Student: How does a binder grip a largely helical surface where acidic side chains lie among greasy ones? The target is a DUF3969 family protein from Marininema halotolerans.

Target: MKIEVNKKVEMEQLSLVICIGLLQAFKEGALTLEEIEQYFFSPYTAKKLEQIGLDKKITDIVWMGCELEDIASLIPGELNNEISSLINVSLKEIDKIKNKQLPDKLLR

Starting nanobody: DVQLVESGGGLVQPGGSLRLSCAASESIFKYYLIAWYRQGPGEQRELVAVILALGRTYYADSVKGRFTISRDNAKNMVYLLMSNLRPEDTAVYYCNRPNSDPWGQGTQVTVSS

Tutor: It has to cover nonpolar patches without stranding charges. Numbering sequentially along each chain, the binder's Y31 starts against target D60 and W63, its CDR2 meets I71, I75 and E82, and its R97 pairs with E67 and D70. Every structure and binding outcome here is computed, not measured. Each round is compared with the reference, the best design so far.

Student: Does Y31G, in CDR1, make the binder less effective?

Tutor: No, it is predicted to be equally effective, so the reference stays. Glycine gives up tyrosine's hydrogen bond to target D60 and only grazes W63. New CDR2 hydrogen bonds to target E67 and E82 may compensate.

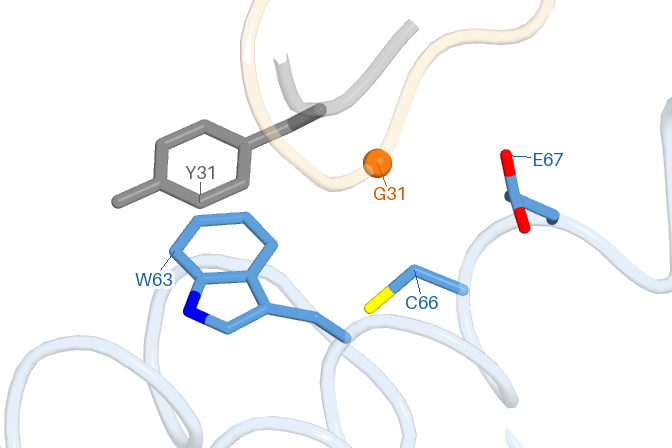
Y31G near target W63, C66 and E67, with the old binder overlaid on the new pose (old side chain gray, new orange, target blue). Here and below, any dashes link polar atoms that lie close in one sampled model; the text follows the consensus of the predictions, so the two can differ.

Student: Would it bind better or worse after Y31W/Y32L?

Tutor: Neither, it should be similar, and we keep neither substitution. Tryptophan lies against target W63 but loses the D60 bond, while leucine loosens the contact with E67. Framework Y37 reaches target L74, perhaps offsetting this.

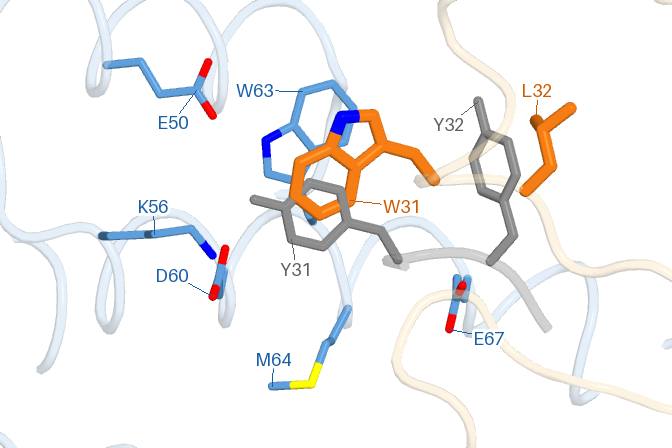
Y31W/Y32L with target D60, W63 and E67.

Student: What is the expected outcome of L54S, in CDR2?

Tutor: Probably improved binding, and it becomes the reference. Leucine rested on target M64 and L86, whereas serine has no lasting contact. Although Y31 lets go of D60, binder A53, R56 and Y58 gain hydrogen bonds to target E67, S85 and E82, respectively. The smaller residue may let the loop settle.

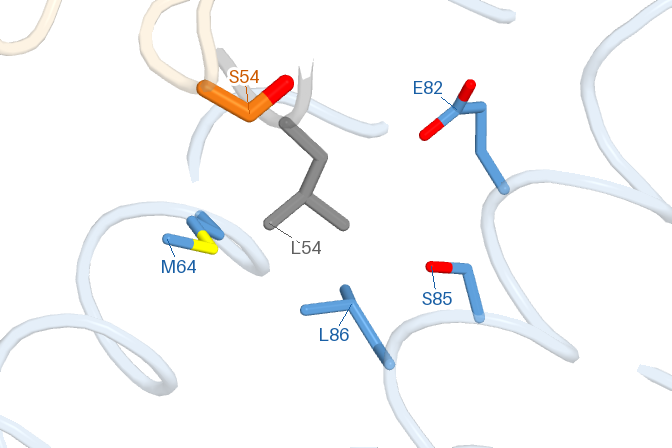
L54S with target M64, E82, S85 and L86.

Student: Is Y31D a gain or a loss?

Tutor: A predicted loss, so it is dropped. Aspartate leaves target W63, and binder L33 loses its backbone bond to E67. A negative charge is plausibly unwelcome beside this acidic surface.

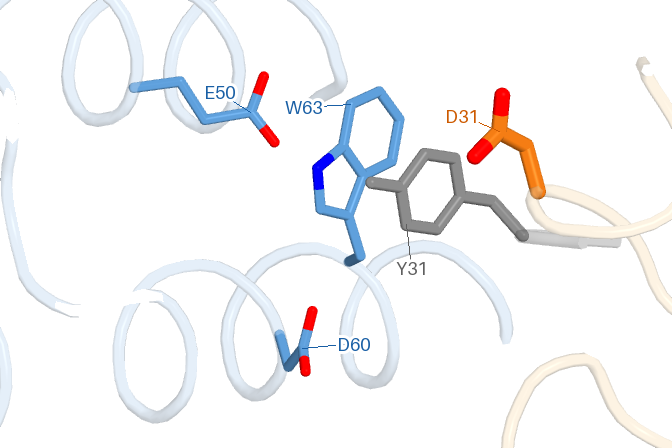
Y31D with target E50, D60 and W63.

Student: Should I expect R56K, in CDR2, to leave binding intact or change it?

Tutor: Expect it to stay intact; the reference keeps arginine. Lysine preserves the salt bridge to target E82 but not the hydrogen bond to S85, suggesting that the charge matters more.

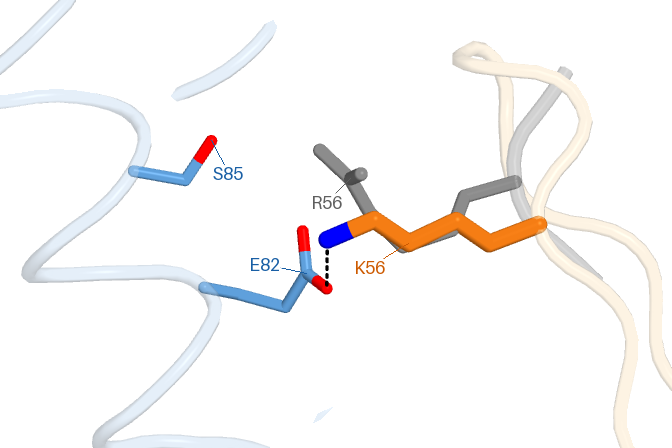
R56K with target E82 and S85.

Student: Does Y31V weaken binding?

Tutor: No, the prediction is about level, and the reference stands. Valine touches target W63 as tyrosine did, so an aromatic ring seems unnecessary.

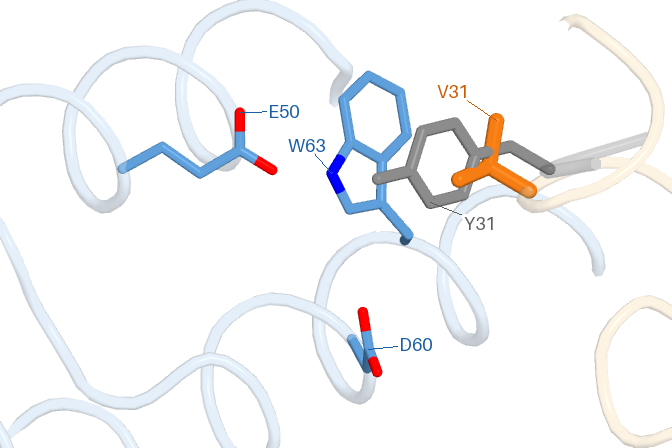
Y31V with target E50, D60 and W63.

Student: Better or worse after R56L?

Tutor: Worse, in the model, so arginine stays. Leucine can neither pair with target E82 nor bond to S85, and binder L52 and Y58 also lose contacts with E82. Together with lysine's result, this suggests that a positive charge anchors the loop.

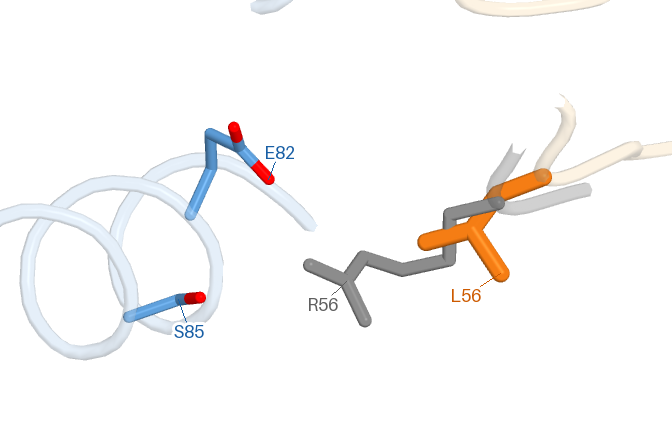
R56L with target E82 and S85.

Student: What should come of Y58S, also in CDR2?

Tutor: Probably diminished binding, and we discard it. Tyrosine spans target I75, E78 and E82, hydrogen bonding to the last. Serine retains only I75, apparently too short to serve both the greasy and acidic patches.

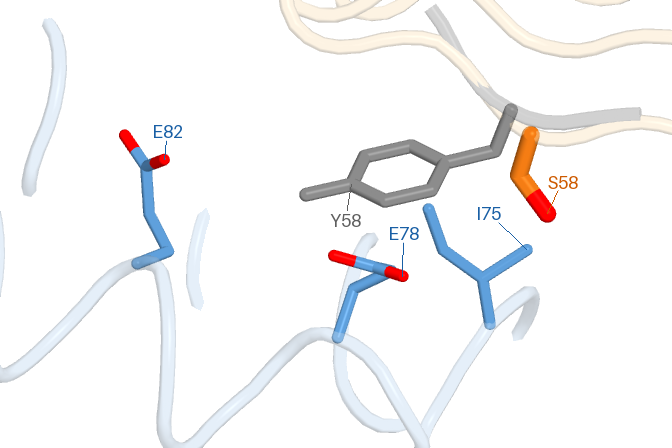
Y58S with target I75, E78 and E82.

Student: Would you call L33H, in CDR1, a gain or a loss?

Tutor: A large predicted loss, so leucine remains. It fits against target E67, D70 and I71, with its backbone bonded to E67. Histidine yields no reliable binding arrangement, so I can only infer that a polar ring fits poorly there.

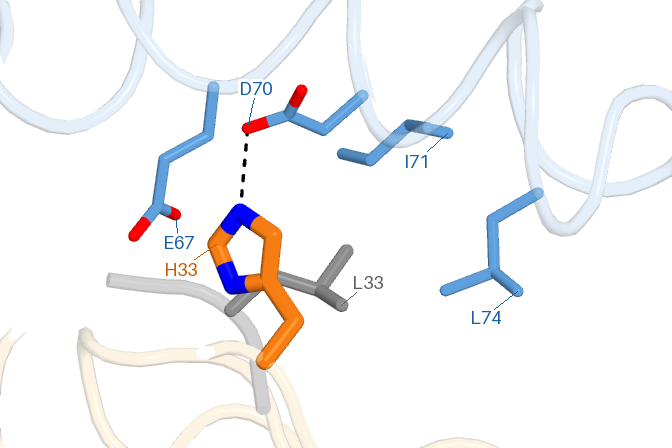
L33H with target E67, D70, I71 and L74.

Student: Will A53L, in CDR2, change binding?

Tutor: It should, for the better, giving a new reference. Alanine offered just a backbone bond to target E67. Leucine keeps it and adds packing against W63 and E67, while binder S54 reaches M64. Covering more surface seems to outweigh losing L33's backbone bond.

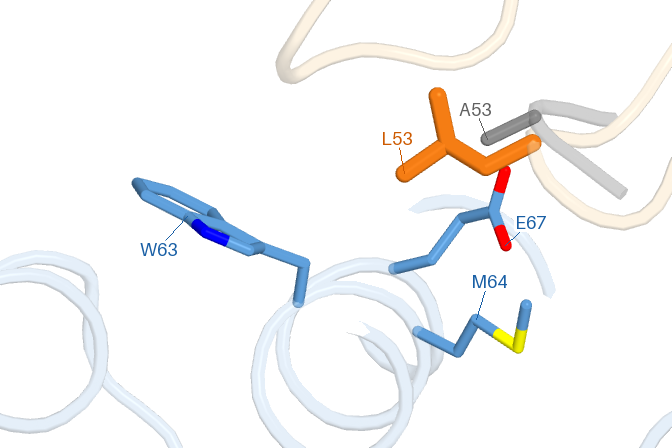
A53L with target W63, M64 and E67.

Student: Does V50L/P98G make the binder less effective?

Tutor: No, more effective by prediction, and both carry forward. In CDR2, valine only brushed target I75, while leucine covers L74 and I75. In CDR3, glycine largely surrenders proline's contacts with D70 and L74, but neighboring N99 settles onto L74. Better hydrophobic coverage is plausible, though neither substitution can take the credit alone.

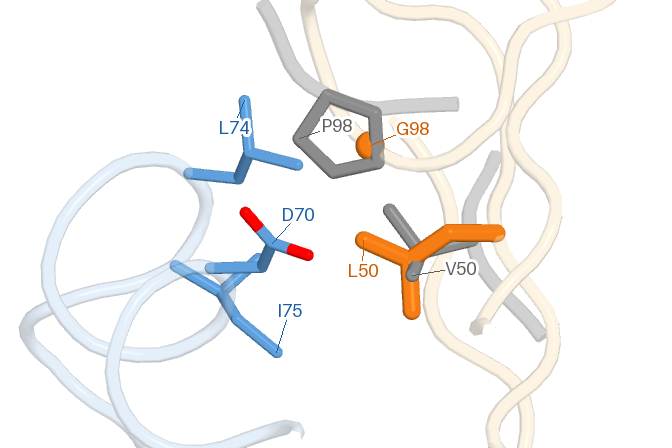
V50L/P98G with target D70, L74 and I75.

Student: Would it bind better or worse with Y31M/S54K?

Tutor: Worse, the model suggests, so both are dropped. Methionine still meets target W63, and lysine still meets M64. Binder Y58 loses packing against E82, but that explains little, and the blame can't be assigned.

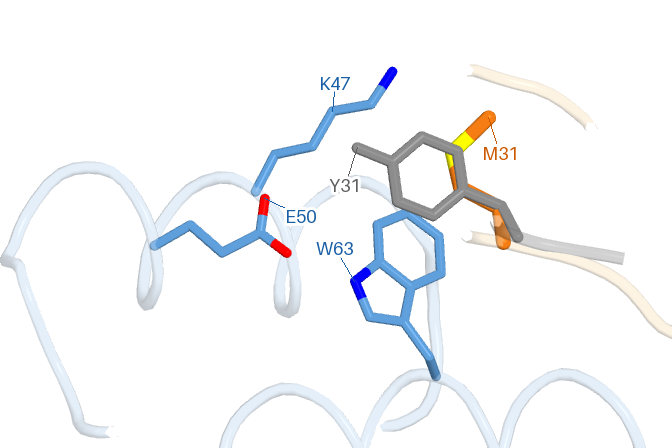
Y31M with target K47, E50 and W63.

Student: What is the expected outcome of Y31L?

Tutor: Probably improved binding, and the reference now includes it. Leucine has no persistent target contact, but binder K30 takes over against W63 and forms a salt bridge with D60, despite lying near the target's like-charged K56. Binder L53 gives up packing on W63 and E67. The benefit looks indirect, perhaps through the shape of CDR1.

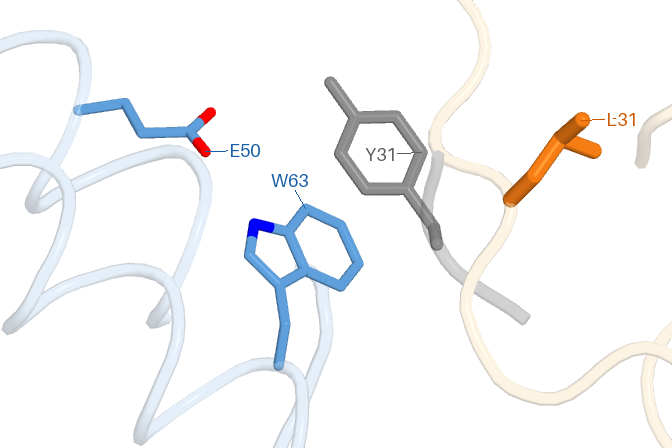
Y31L with target E50 and W63.

Student: Is L52N, in CDR2, a gain or a loss?

Tutor: A heavy predicted loss, and it isn't kept. Leucine nestles among target E67, I71 and E82. Asparagine trades that for a hydrogen bond to E82, and binder K30 and Y32 lose packing too. The bond seems a poor substitute for nonpolar contact.

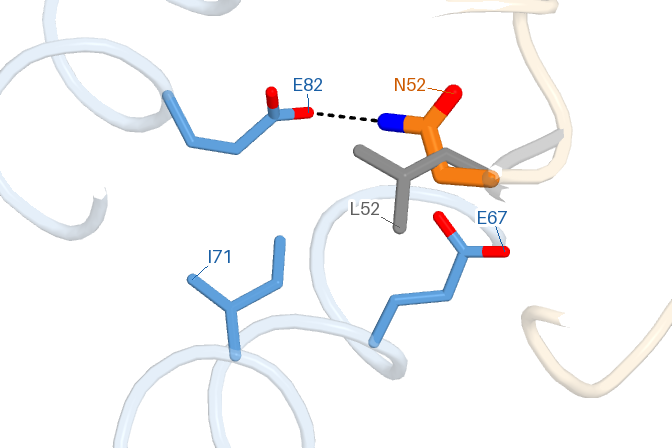
L52N with target E67, I71 and E82.

Student: Should L50I leave binding intact or change it?

Tutor: It should leave it intact, so the reference is unchanged. Both isomers cover target L74 and I75, and the branching seems unimportant.

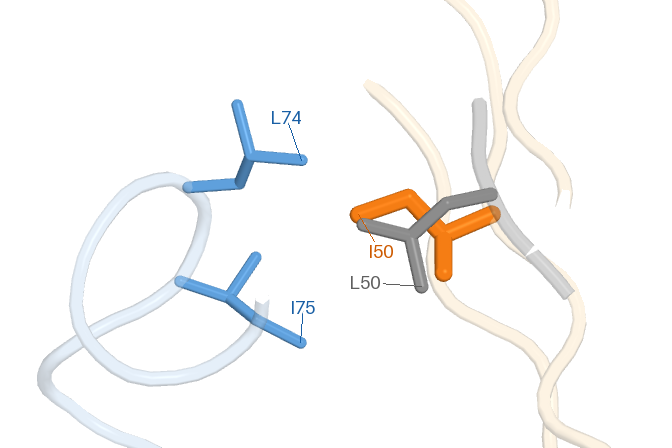
L50I with target L74 and I75.

Student: Does L53F weaken binding?

Tutor: Yes, it is predicted to be much weaker, so leucine stays. In this reference, L53 lies against target D60 and M64, with its backbone bonded to E67. Phenylalanine keeps all that, but binder K30 loses its salt bridge to D60. The ring may disturb that pairing, though the contacts hardly account for so large a drop.

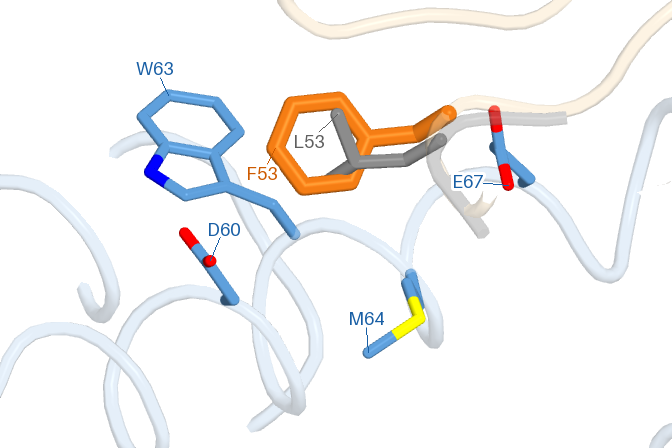
L53F with target D60, W63, M64 and E67.

Student: Better or worse after L52F?

Tutor: Far worse, by prediction, and it is set aside. Phenylalanine holds target E67 and I71 but loses E82, while binder K30, Y32 and L53 each shed packing. Given asparagine's result, this spot appears to need leucine's shape as well as its greasiness.

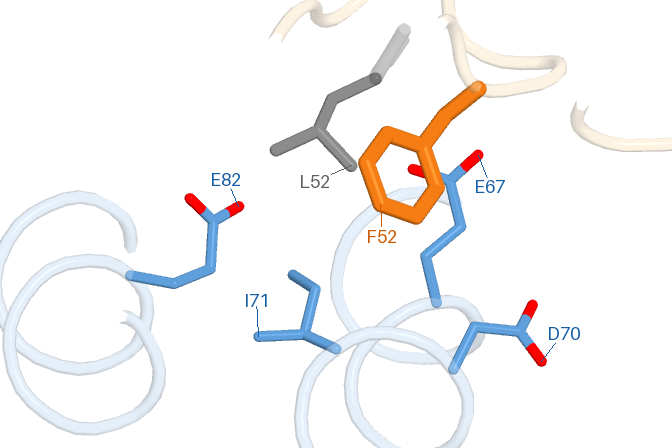
L52F with target E67, D70, I71 and E82.

Student: What do you expect from G98I, in CDR3?

Tutor: Probably diminished binding, so glycine remains. Glycine skims target D70 and L74, isoleucine skims only D70, and binder N99 comes off L74. A bulky, branched residue may prevent the turn that places N99.

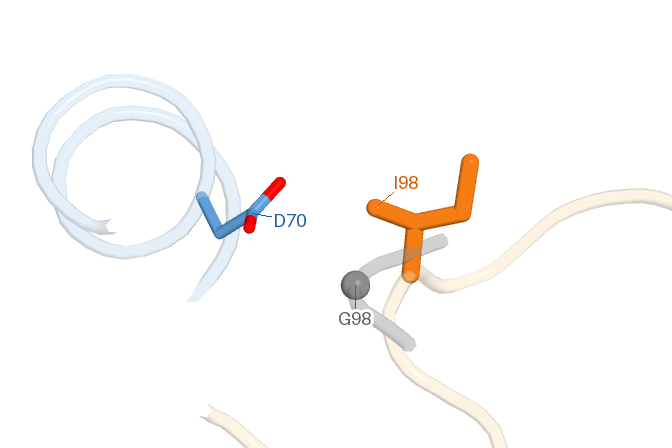
G98I with target D70.

Student: Which design comes out best overall?

Tutor: The one carrying Y31L/V50L/A53L/L54S/P98G. It is predicted to bind far better than the start, with a confidently modelled interface.

Final design: DVQLVESGGGLVQPGGSLRLSCAASESIFKLYLIAWYRQGPGEQRELVALILLSGRTYYADSVKGRFTISRDNAKNMVYLLMSNLRPEDTAVYYCNRGNSDPWGQGTQVTVSS

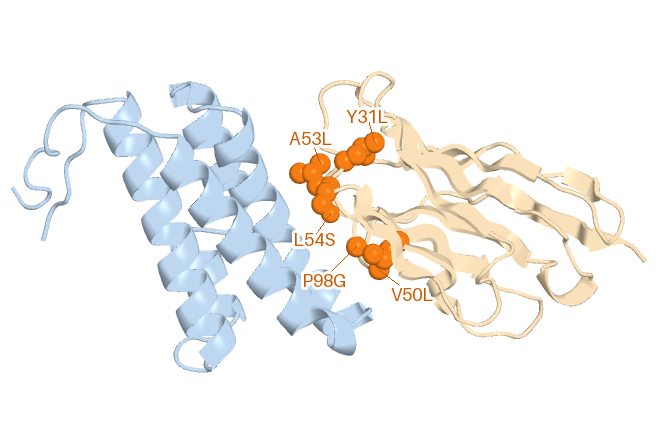
The final complex, with the target pale blue, the binder pale orange and side chains that differ from the start as orange spheres.

Student: So what does this target want from a binder?

Tutor: The predictions favor aliphatic side chains in the middle: binder L33 against target E67 and D70, L52 against I71, L53 against D60 and M64, and leucine or isoleucine at 50 over L74 and I75. Around them, they favor arginine or lysine at 56 for target E82, and tyrosine at 58 to span I75 and E82. Binder K30 pairs with D60, Y32 lies along W63, C66 and E67, and backbone groups at 33 and 53 bond to E67.

Leucine at 31, serine at 54 and glycine at 98 seem to suit their neighbors, though glycine's gain comes only in company with V50L. The predictions argue against aspartate at 31, histidine at 33, asparagine at 52, phenylalanine at 52 or 53, losing the charge at 56, shortening 58 to serine, and isoleucine at 98.